# Sequence changes in a minibinder against a Pseudomonadota thioesterase

Target, a thioesterase from Pseudomonadota: MNDVVDLTNKDSFRHWTPVTIRFSDQDPLQHVNNIAYAAYFEAARTMFLGGLLNANENVGIDFIQARVLIDFVKEKHYPNIVHVGTRVSKLGTKSITTGYGCFVGDECVATSESVNVFFSTVERKSVTIPDAVRANLEADPMQEHNKSGYSRNH

Starting minibinder, 67 residues: GPEVLRRVELDLLDIAAGDPEAQRIFRAVLREQLRAIDASGPRDREEVEAASREINRRARRAVEALQ

This is the structural model for those sequences.
């Protein structure tokens, strides 16, 4: 699978991570700091990948983030909450590419993409995507059945 | 798609894919790049991009030294 995905469109996502904006996330002009957006993407990545492993009962598997791209699209004043959508866009041999959109209401303010390498903590090396995980993601790259942002692990 | 105001990219896939120790370097470098962008103004784009390239070169050397 290698899907061309519009990460700025809310309809590209079925898995959502809500993030409440903290006062410390903002600069003196009350725009959200770019480093705060990176933390929001990290929260979404962790929630999505954790849910994926739990849904497939993978023991002794972890992820190594080996590439990240973040595009800052729009500055936003005074958001109380943002929603980060996450989906898979590409399946490699040992890695998956996750795509993200960060939204204030219907407005996309930033996007991200990460390459996540499957790592066995038992064998202490990168491993091929487990067959069950690959089949799960091929059938549901948006993880609609695993909406951890609103129904963590369900 | 929409106009991109700023871009951050860190790609260590070719040398860090199986090394959890490189993960600490990866996160520290990403954080350093983001701080540089937060400290910049709009007209500093070229300086931020040059600093980011230097930060990335240092990160790559540090990961290679683990191997």
């Amino acid at each position: 699978m290698n899907d061309v995905v519009d990460l700025t469109n809310k309809d590209s996502f079925r898995h959502w991570t809500p993030v409440t904006i903290r006062f410390s996330d903002q600069d003196p002009l009350q725009h959200v700091n770019n480093i705060a957006y990176a933390a929001y993407f990290e929260a979404a990545r962790t929630m999505f990948l954790g849910g994926l492993l739990n849904a497939n009962e993978n023991v002794g598997i972890d992820f190594i983030q080996a590439r990240v791209l973040i595009d800052f699209v729009k500055e936003k004043h005074y958001p109380n909450i943002v929603h980060v959508g996450t989906r898979v866009s590409k399946l490699g041999t040992k890695s998956i590419t996750t795509g993200y959109g960060c939204f204030v209401g219907d407005e996309c303010v930033a996007t991200s993409e990460s390459v996540n390498v499957f790592f066995s903590t038992v064998e202490r090396k990168s491993v091929t995507i487990p067959d069950a995980v690959r089949a799960n993601l091929e059938a549901d790259p948006m993880q609609e059945h695993n909406k951890s942002g609103y129904s963590r692990n369900h | 798609g929409p106009e991109v105001l700023r871009r951050v990219e860190l790609d260590l896939l070719d040398i860090a894919a199986g090394d959890p120790e490189a993960q600490r370097i990866f996160r520290a470098v990403l954080r350093e790049q983001l701080r540089a962008i937060d400290a910049s103004g709009p007209r500093d784009r070229e300086e931020v991009e040059a600093a980011s390239r230097e930060i990335n070169r240092r990160a790559r050397r540090a990961v290679e030294a683990l191997q």

All structures and binding effects described here come from calculation, not experiment.

## D11E/L13I/G18N

The binder changes D11E/L13I/G18N greatly reduce predicted binding. E11 still rests against target R67, and N18 gains a hydrogen bond to the backbone of target S126. However, I13 loses the leucine's backbone hydrogen bond to target A66 and its packing against target A66 and V115, while binder A17 leaves target V117. A β-branched residue may fit this loop poorly, although the changes are not tested separately. The starting design remains the parent sequence.

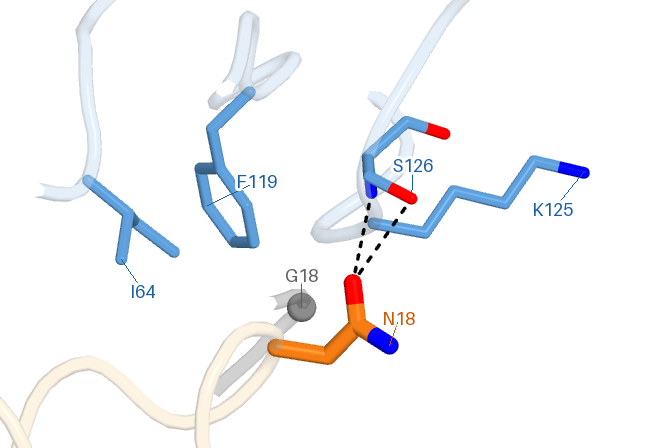
G18N, with the old side chain in gray, the new one in orange, and target I64, F119, K125 and S126 in blue. The close-ups each come from a single predicted structure, whose polar contacts are dashed; some don't hold up in repeat predictions, and the text doesn't count them.

## A17D/Q23L/F26L

A17D/Q23L/F26L is strongly disfavored by the calculation. No reliable complex emerges, so only the old contacts are informative. In the binder's first helix, Q23 hydrogen-bonds to the backbone of target Q65, and F26 covers target Q65 through V68. Leucine offers neither the amide nor the broad ring, and A17D adds a charge where alanine met target V117.

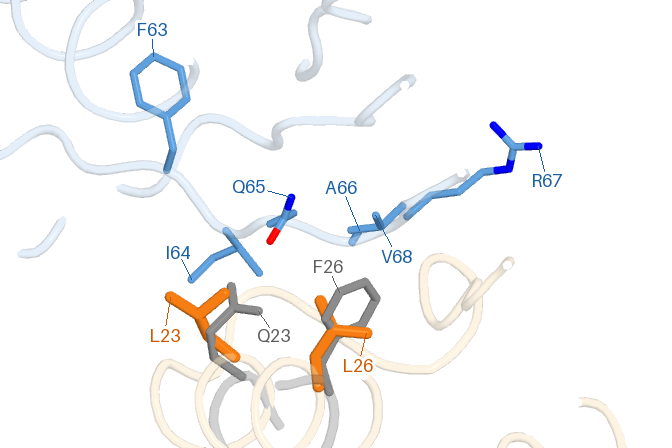
F26L and Q23L beside target residues F63 through V68.

## R7K/G18V/F26W

R7K/G18V/F26W is a much poorer predicted binder and cannot be placed on the target with confidence. Lysine could in principle preserve the salt bridge from binder R7 to target D71. Tryptophan may be too large for the site F26 occupies, or valine may restrict a loop that glycine leaves flexible.

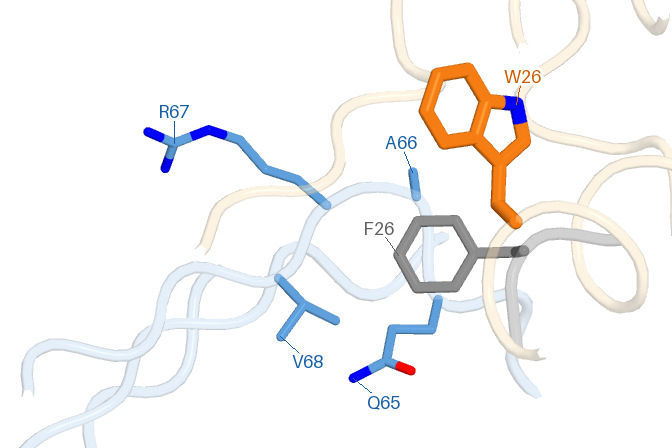
F26W with target Q65, A66, R67 and V68.

## L13M/L30K

With L13M/L30K, predicted binding is sharply reduced, and the binding mode is unresolved. In the parent sequence, L13 contacts target A66 and V115, and L30 lies against target V68. Methionine remains nonpolar, so a lysine charge next to a hydrophobic valine is the more plausible liability, though neither change is isolated.

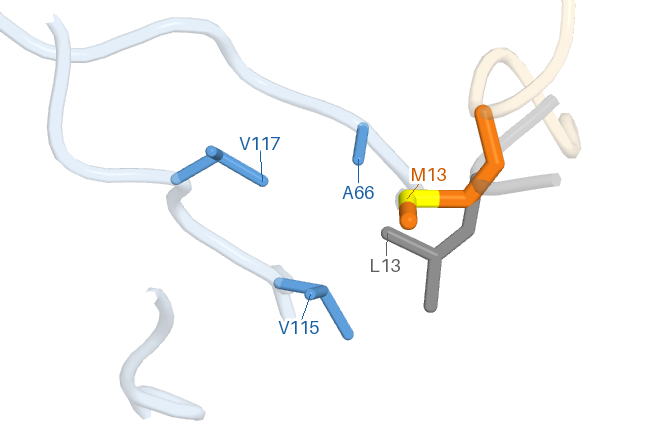
L13M near target A66, V115 and V117.

## A17Q/D19E/R31V

A17Q/D19E/R31V leaves predicted binding essentially unchanged. In the binder's loop, Q17 keeps the contact with target V117, and E19 only grazes target I64, as aspartate did. In the helix, V31 gives up a marginal contact with target I35. These peripheral positions appear to tolerate the new side chains, but the changes are not carried forward.

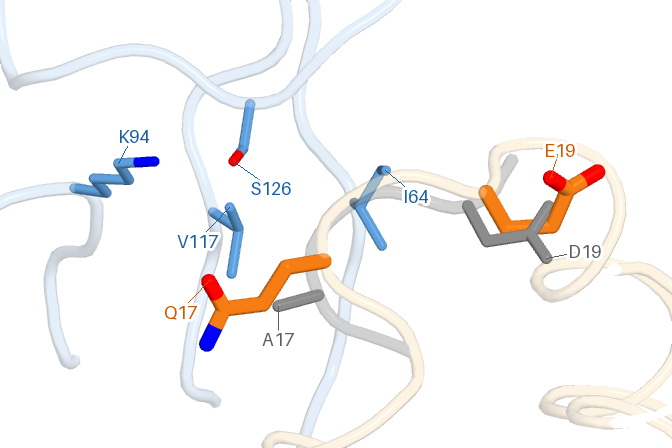
A17Q and D19E with target I64, K94, V117 and S126.

## E3M/L10E/A17V

The calculation strongly disfavors E3M/L10E/A17V and yields no dependable arrangement of the two chains. Binder L10 belongs to a strand that pairs with the target's own, forming a backbone hydrogen bond to target V68. Glutamate has a lower strand propensity and may bring charge into nonpolar surroundings. Effects from the loop changes, near target V73 and V117, cannot be excluded.

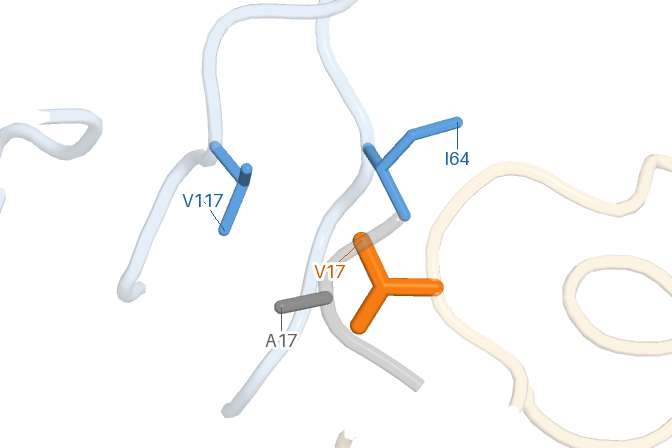
A17V beside target I64 and V117.

## R7L/G18Y/D19K

Predicted binding is greatly reduced for R7L/G18Y/D19K. Replacing binder R7 removes its salt bridge to target D71 and its contact with target L69. L7 instead pairs with the backbone of target I70 and touches target F72, while binder R6 loses its backbone bond to that phenylalanine. This pattern suggests that the strand slips out of register. Y18 and K19 make little or no target contact.

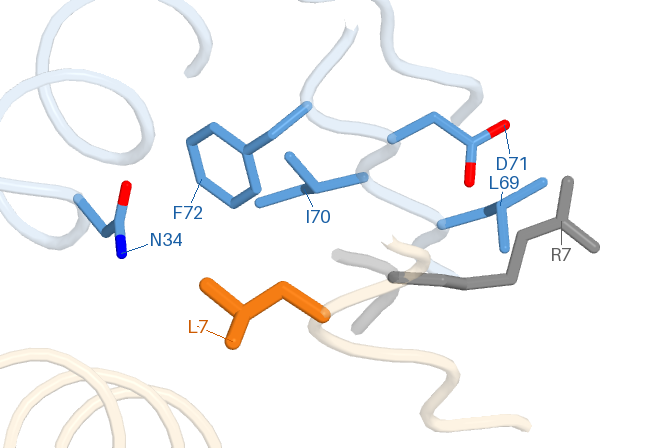
R7L with target N34 and L69 through F72.

## D11A/L13I/I37F

D11A/L13I/I37F gives a far poorer predicted binder, with no trustworthy model of the complex. The variant removes an acidic group beside target R67 and enlarges a helix residue near target N34. It also shares L13I with the first variant, which is consistent with a poor fit for isoleucine but does not establish one.

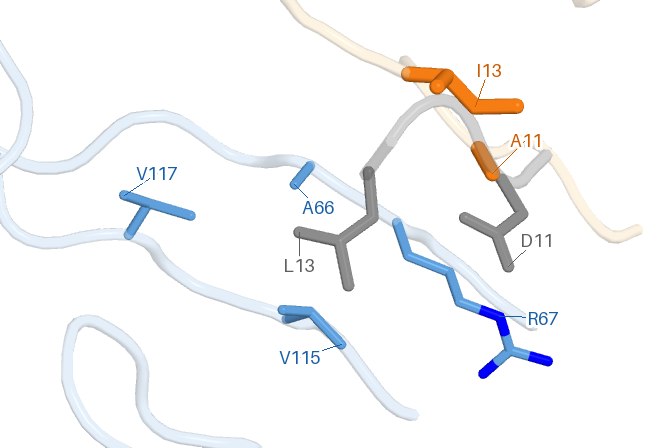
D11A and L13I with target A66, R67, V115 and V117.

## L10Y/G18Y/D19L

L10Y/G18Y/D19L is heavily disfavored by the calculation. Y10 preserves the backbone hydrogen bond to target V68, and Y18 and L19 merely brush the target. Binder L13 and A17 lose their contacts with target V115 and V117, respectively. The loop may be displaced, but these modest differences do not fully explain so large an effect.

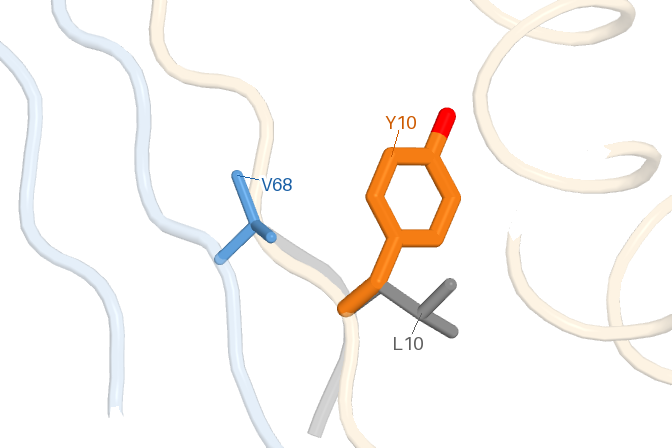
L10Y next to target V68.

## L5V/E9D

L5V/E9D, which shortens two strand side chains, reduces predicted binding. V5 keeps the backbone bond to target F72 and the contact with target K74, but no longer reaches target V73. D9 retains both the salt bridge to target R67 and the packing against target L69. Lost nonpolar contact at binder position 5 is a possible cause, though aspartate's low strand propensity could also matter.

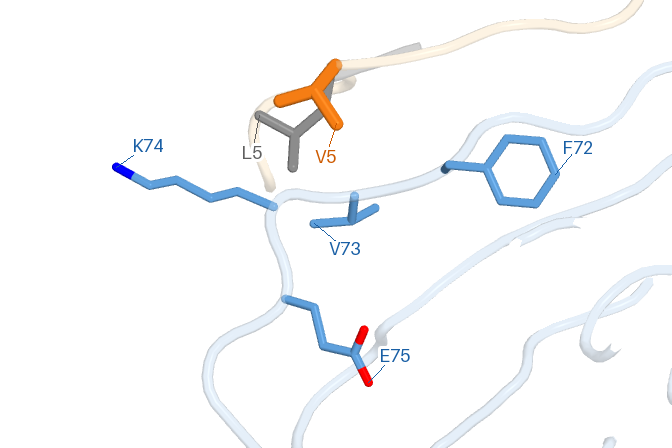
L5V with target F72, V73, K74 and E75.

## R6K/L13S/A16M

R6K/L13S/A16M improves predicted binding and becomes the parent sequence. Where A16 scarcely reached target I64, the longer, flexible M16 settles against target I64 and A66. K6 keeps the backbone bond and packing with target F72, and S13 does the same with target A66. Binder residues 13, 17 and 20 lose their packing against target V115, V117 and F119, so those contacts appear dispensable here. The methionine may supply the gain, but it is not tested alone.

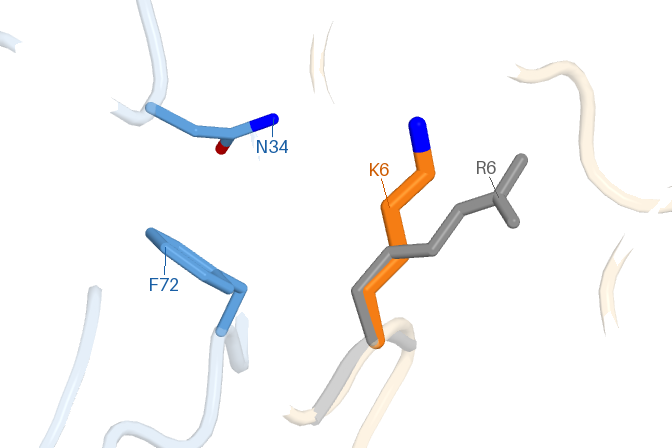
R6K beside target N34 and F72.

## M16F/A17D/D38E

Predicted binding is about the same with M16F/A17D/D38E, and the parent sequence is retained. F16 covers target I64 and A66 as methionine did, suggesting that this patch accepts either large nonpolar side chain. D17 stays at the margin. E38 keeps the hydrogen bonds to target N34 but loses the one to the backbone of target I35, and binder L34 and I37 lose some packing nearby.

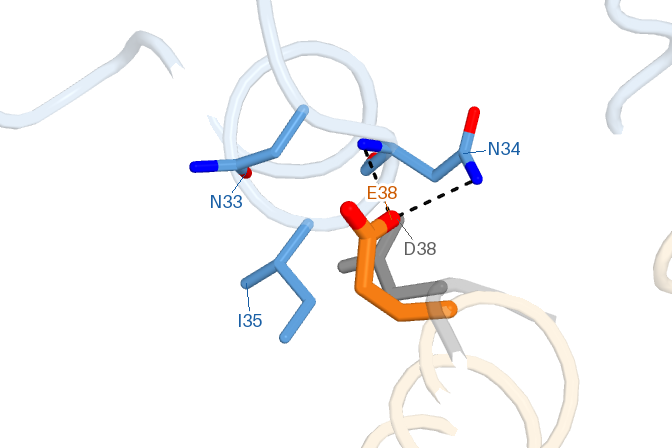
D38E with target N33, N34 and I35.

## V4I/D38Q/N56A

V4I/D38Q/N56A is favored by the calculation, and all three changes are carried forward. I4 lies against target D71, as valine did. Q38 still hydrogen-bonds to target N34, though no longer to target I35, and position 56 in the binder's second helix has no stable target contact before or after. The contacts do not explain the gain. A neutral amide may be easier to bury than aspartate, or alanine may stabilize the helix.

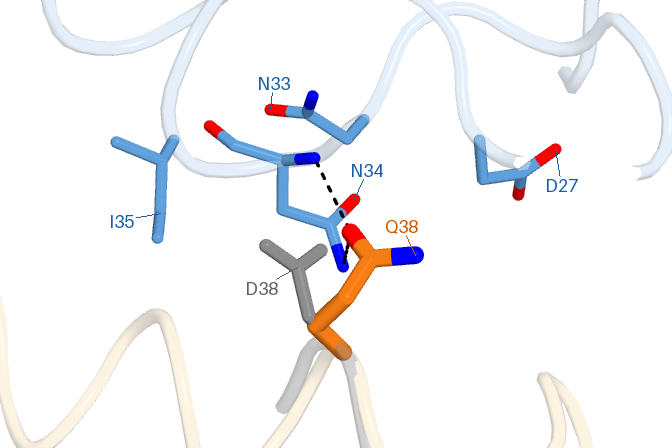
D38Q with target D27, N33, N34 and I35.

## E3P/V29A

E3P/V29A is a better predicted binder and becomes the parent sequence. P3, like glutamate, only skims target V73, and neither side chain at binder position 29 engages the target. Elsewhere, binder R27 recovers a salt bridge to target E42 seen in the starting design and gains a hydrogen bond to target Q65, while binder Q38 loses its bond to the side chain of target N34. The benefit is probably indirect, since proline can stiffen the N-terminal loop and alanine suits a helix better than valine.

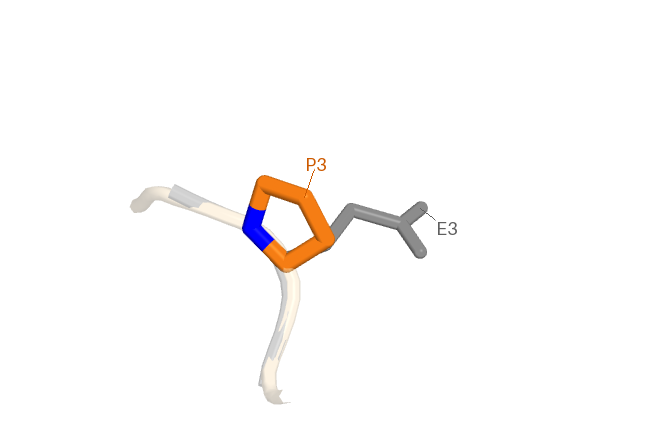
E3P, with no target residue near enough to be drawn.

## E9Q/S13L/F26I

For E9Q/S13L/F26I, predicted binding is greatly reduced. Neutral Q9 loses the salt bridge to target R67, and I26 loses the ring's contacts along target Q65 through V68. Binder Q23 and R27 also lose their hydrogen bonds to target Q65, suggesting that F26 helps seat the helix. L13 regains contact with target V115 but lacks the backbone bond to target A66. Leucine made that bond in the starting design, so the other two changes are likelier causes.

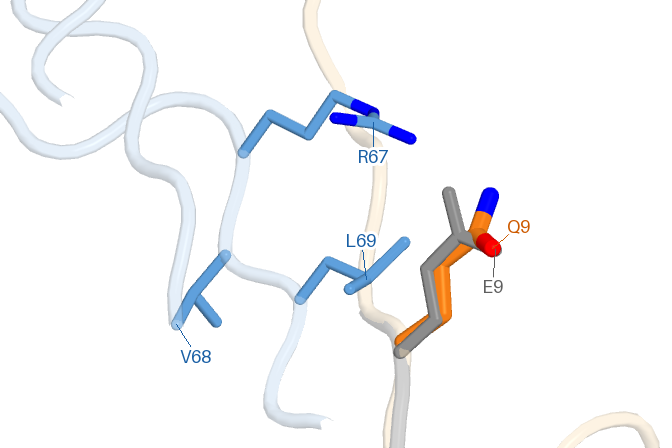
E9Q with target R67, V68 and L69.

## L30Y/R31Q/E46P

L30Y/R31Q/E46P is neither favored nor disfavored by the calculation and is not adopted. Y30 keeps the contact with target V68 and extends to target I70, while binder positions 31 and 46 stay off the interface. Binder K6 and Q38 gain contacts with target N34 and I35, respectively, but binder L34 parts from target F72. These gains and losses may offset one another.

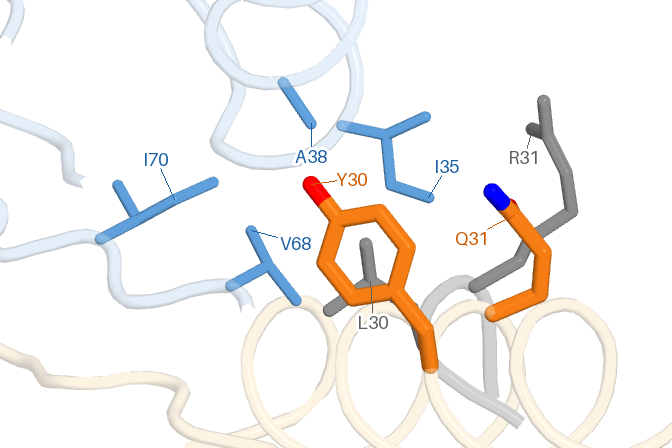
L30Y and R31Q with target I35, A38, V68 and I70.

## I4V/V8F/L12K

I4V/V8F/L12K is a much poorer predicted binder, and its placement on the target is uncertain. I4V restores a residue that was accommodated earlier, which points toward the other changes. Binder V8 and L12 form backbone hydrogen bonds to target I70 and A66 in the parent sequence. A bulky ring or a new charge could disturb the packing that holds this segment in place.

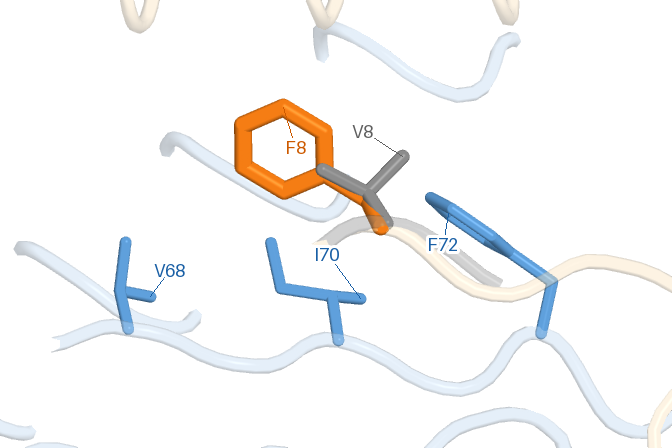
V8F with target V68, I70 and F72.

## Final sequence and interface preferences

The best design carries E3P/V4I/R6K/L13S/A16M/V29A/D38Q/N56A. It is a far better predicted binder than the starting design, and its interface is modelled with confidence.

Final sequence: GPPILKRVELDLSDIMAGDPEAQRIFRAALREQLRAIQASGPRDREEVEAASREIARRARRAVEALQ

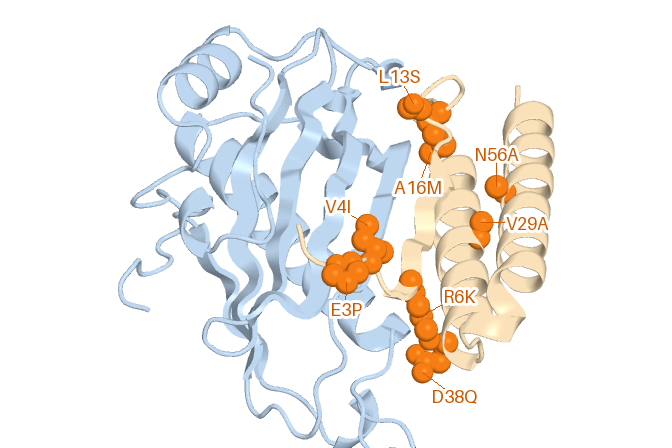
The final complex, with the target in pale blue, the binder in pale orange and side chains that differ from the start as orange spheres.

The predictions favor a binder that pairs its backbone with the target strand from A66 to F72, using binder residues 5, 6, 8, 10, 12 and 13. Complementary charges accompany this pairing, with binder R7 facing target D71 and binder E9 and D11 facing target R67. The favored designs keep leucine at binder position 5, against target V73 and K74, and aliphatic residues at 8, 10 and 12. In the binder's loop, serine suffices at 13, and methionine or phenylalanine at 16 covers target I64 and A66.

In the binder's first helix, the predictions favor phenylalanine at 26, flanked by Q23 and R27 as polar partners for target Q65 and E42. Binder position 30 accepts leucine or tyrosine against target V68, binder L34 packs against target A38 and F72, and a hydrogen-bonding side chain such as glutamine at 38 meets target N34.

Because every variant combines changes, the features to avoid are inferred. The calculation disfavors variants that replace binder F26, neutralize R7 or E9, shorten L5 and E9 together, put charge at 10, 12 or 30, put aromatic rings at 8 or 10, place isoleucine at 13, or replace G18.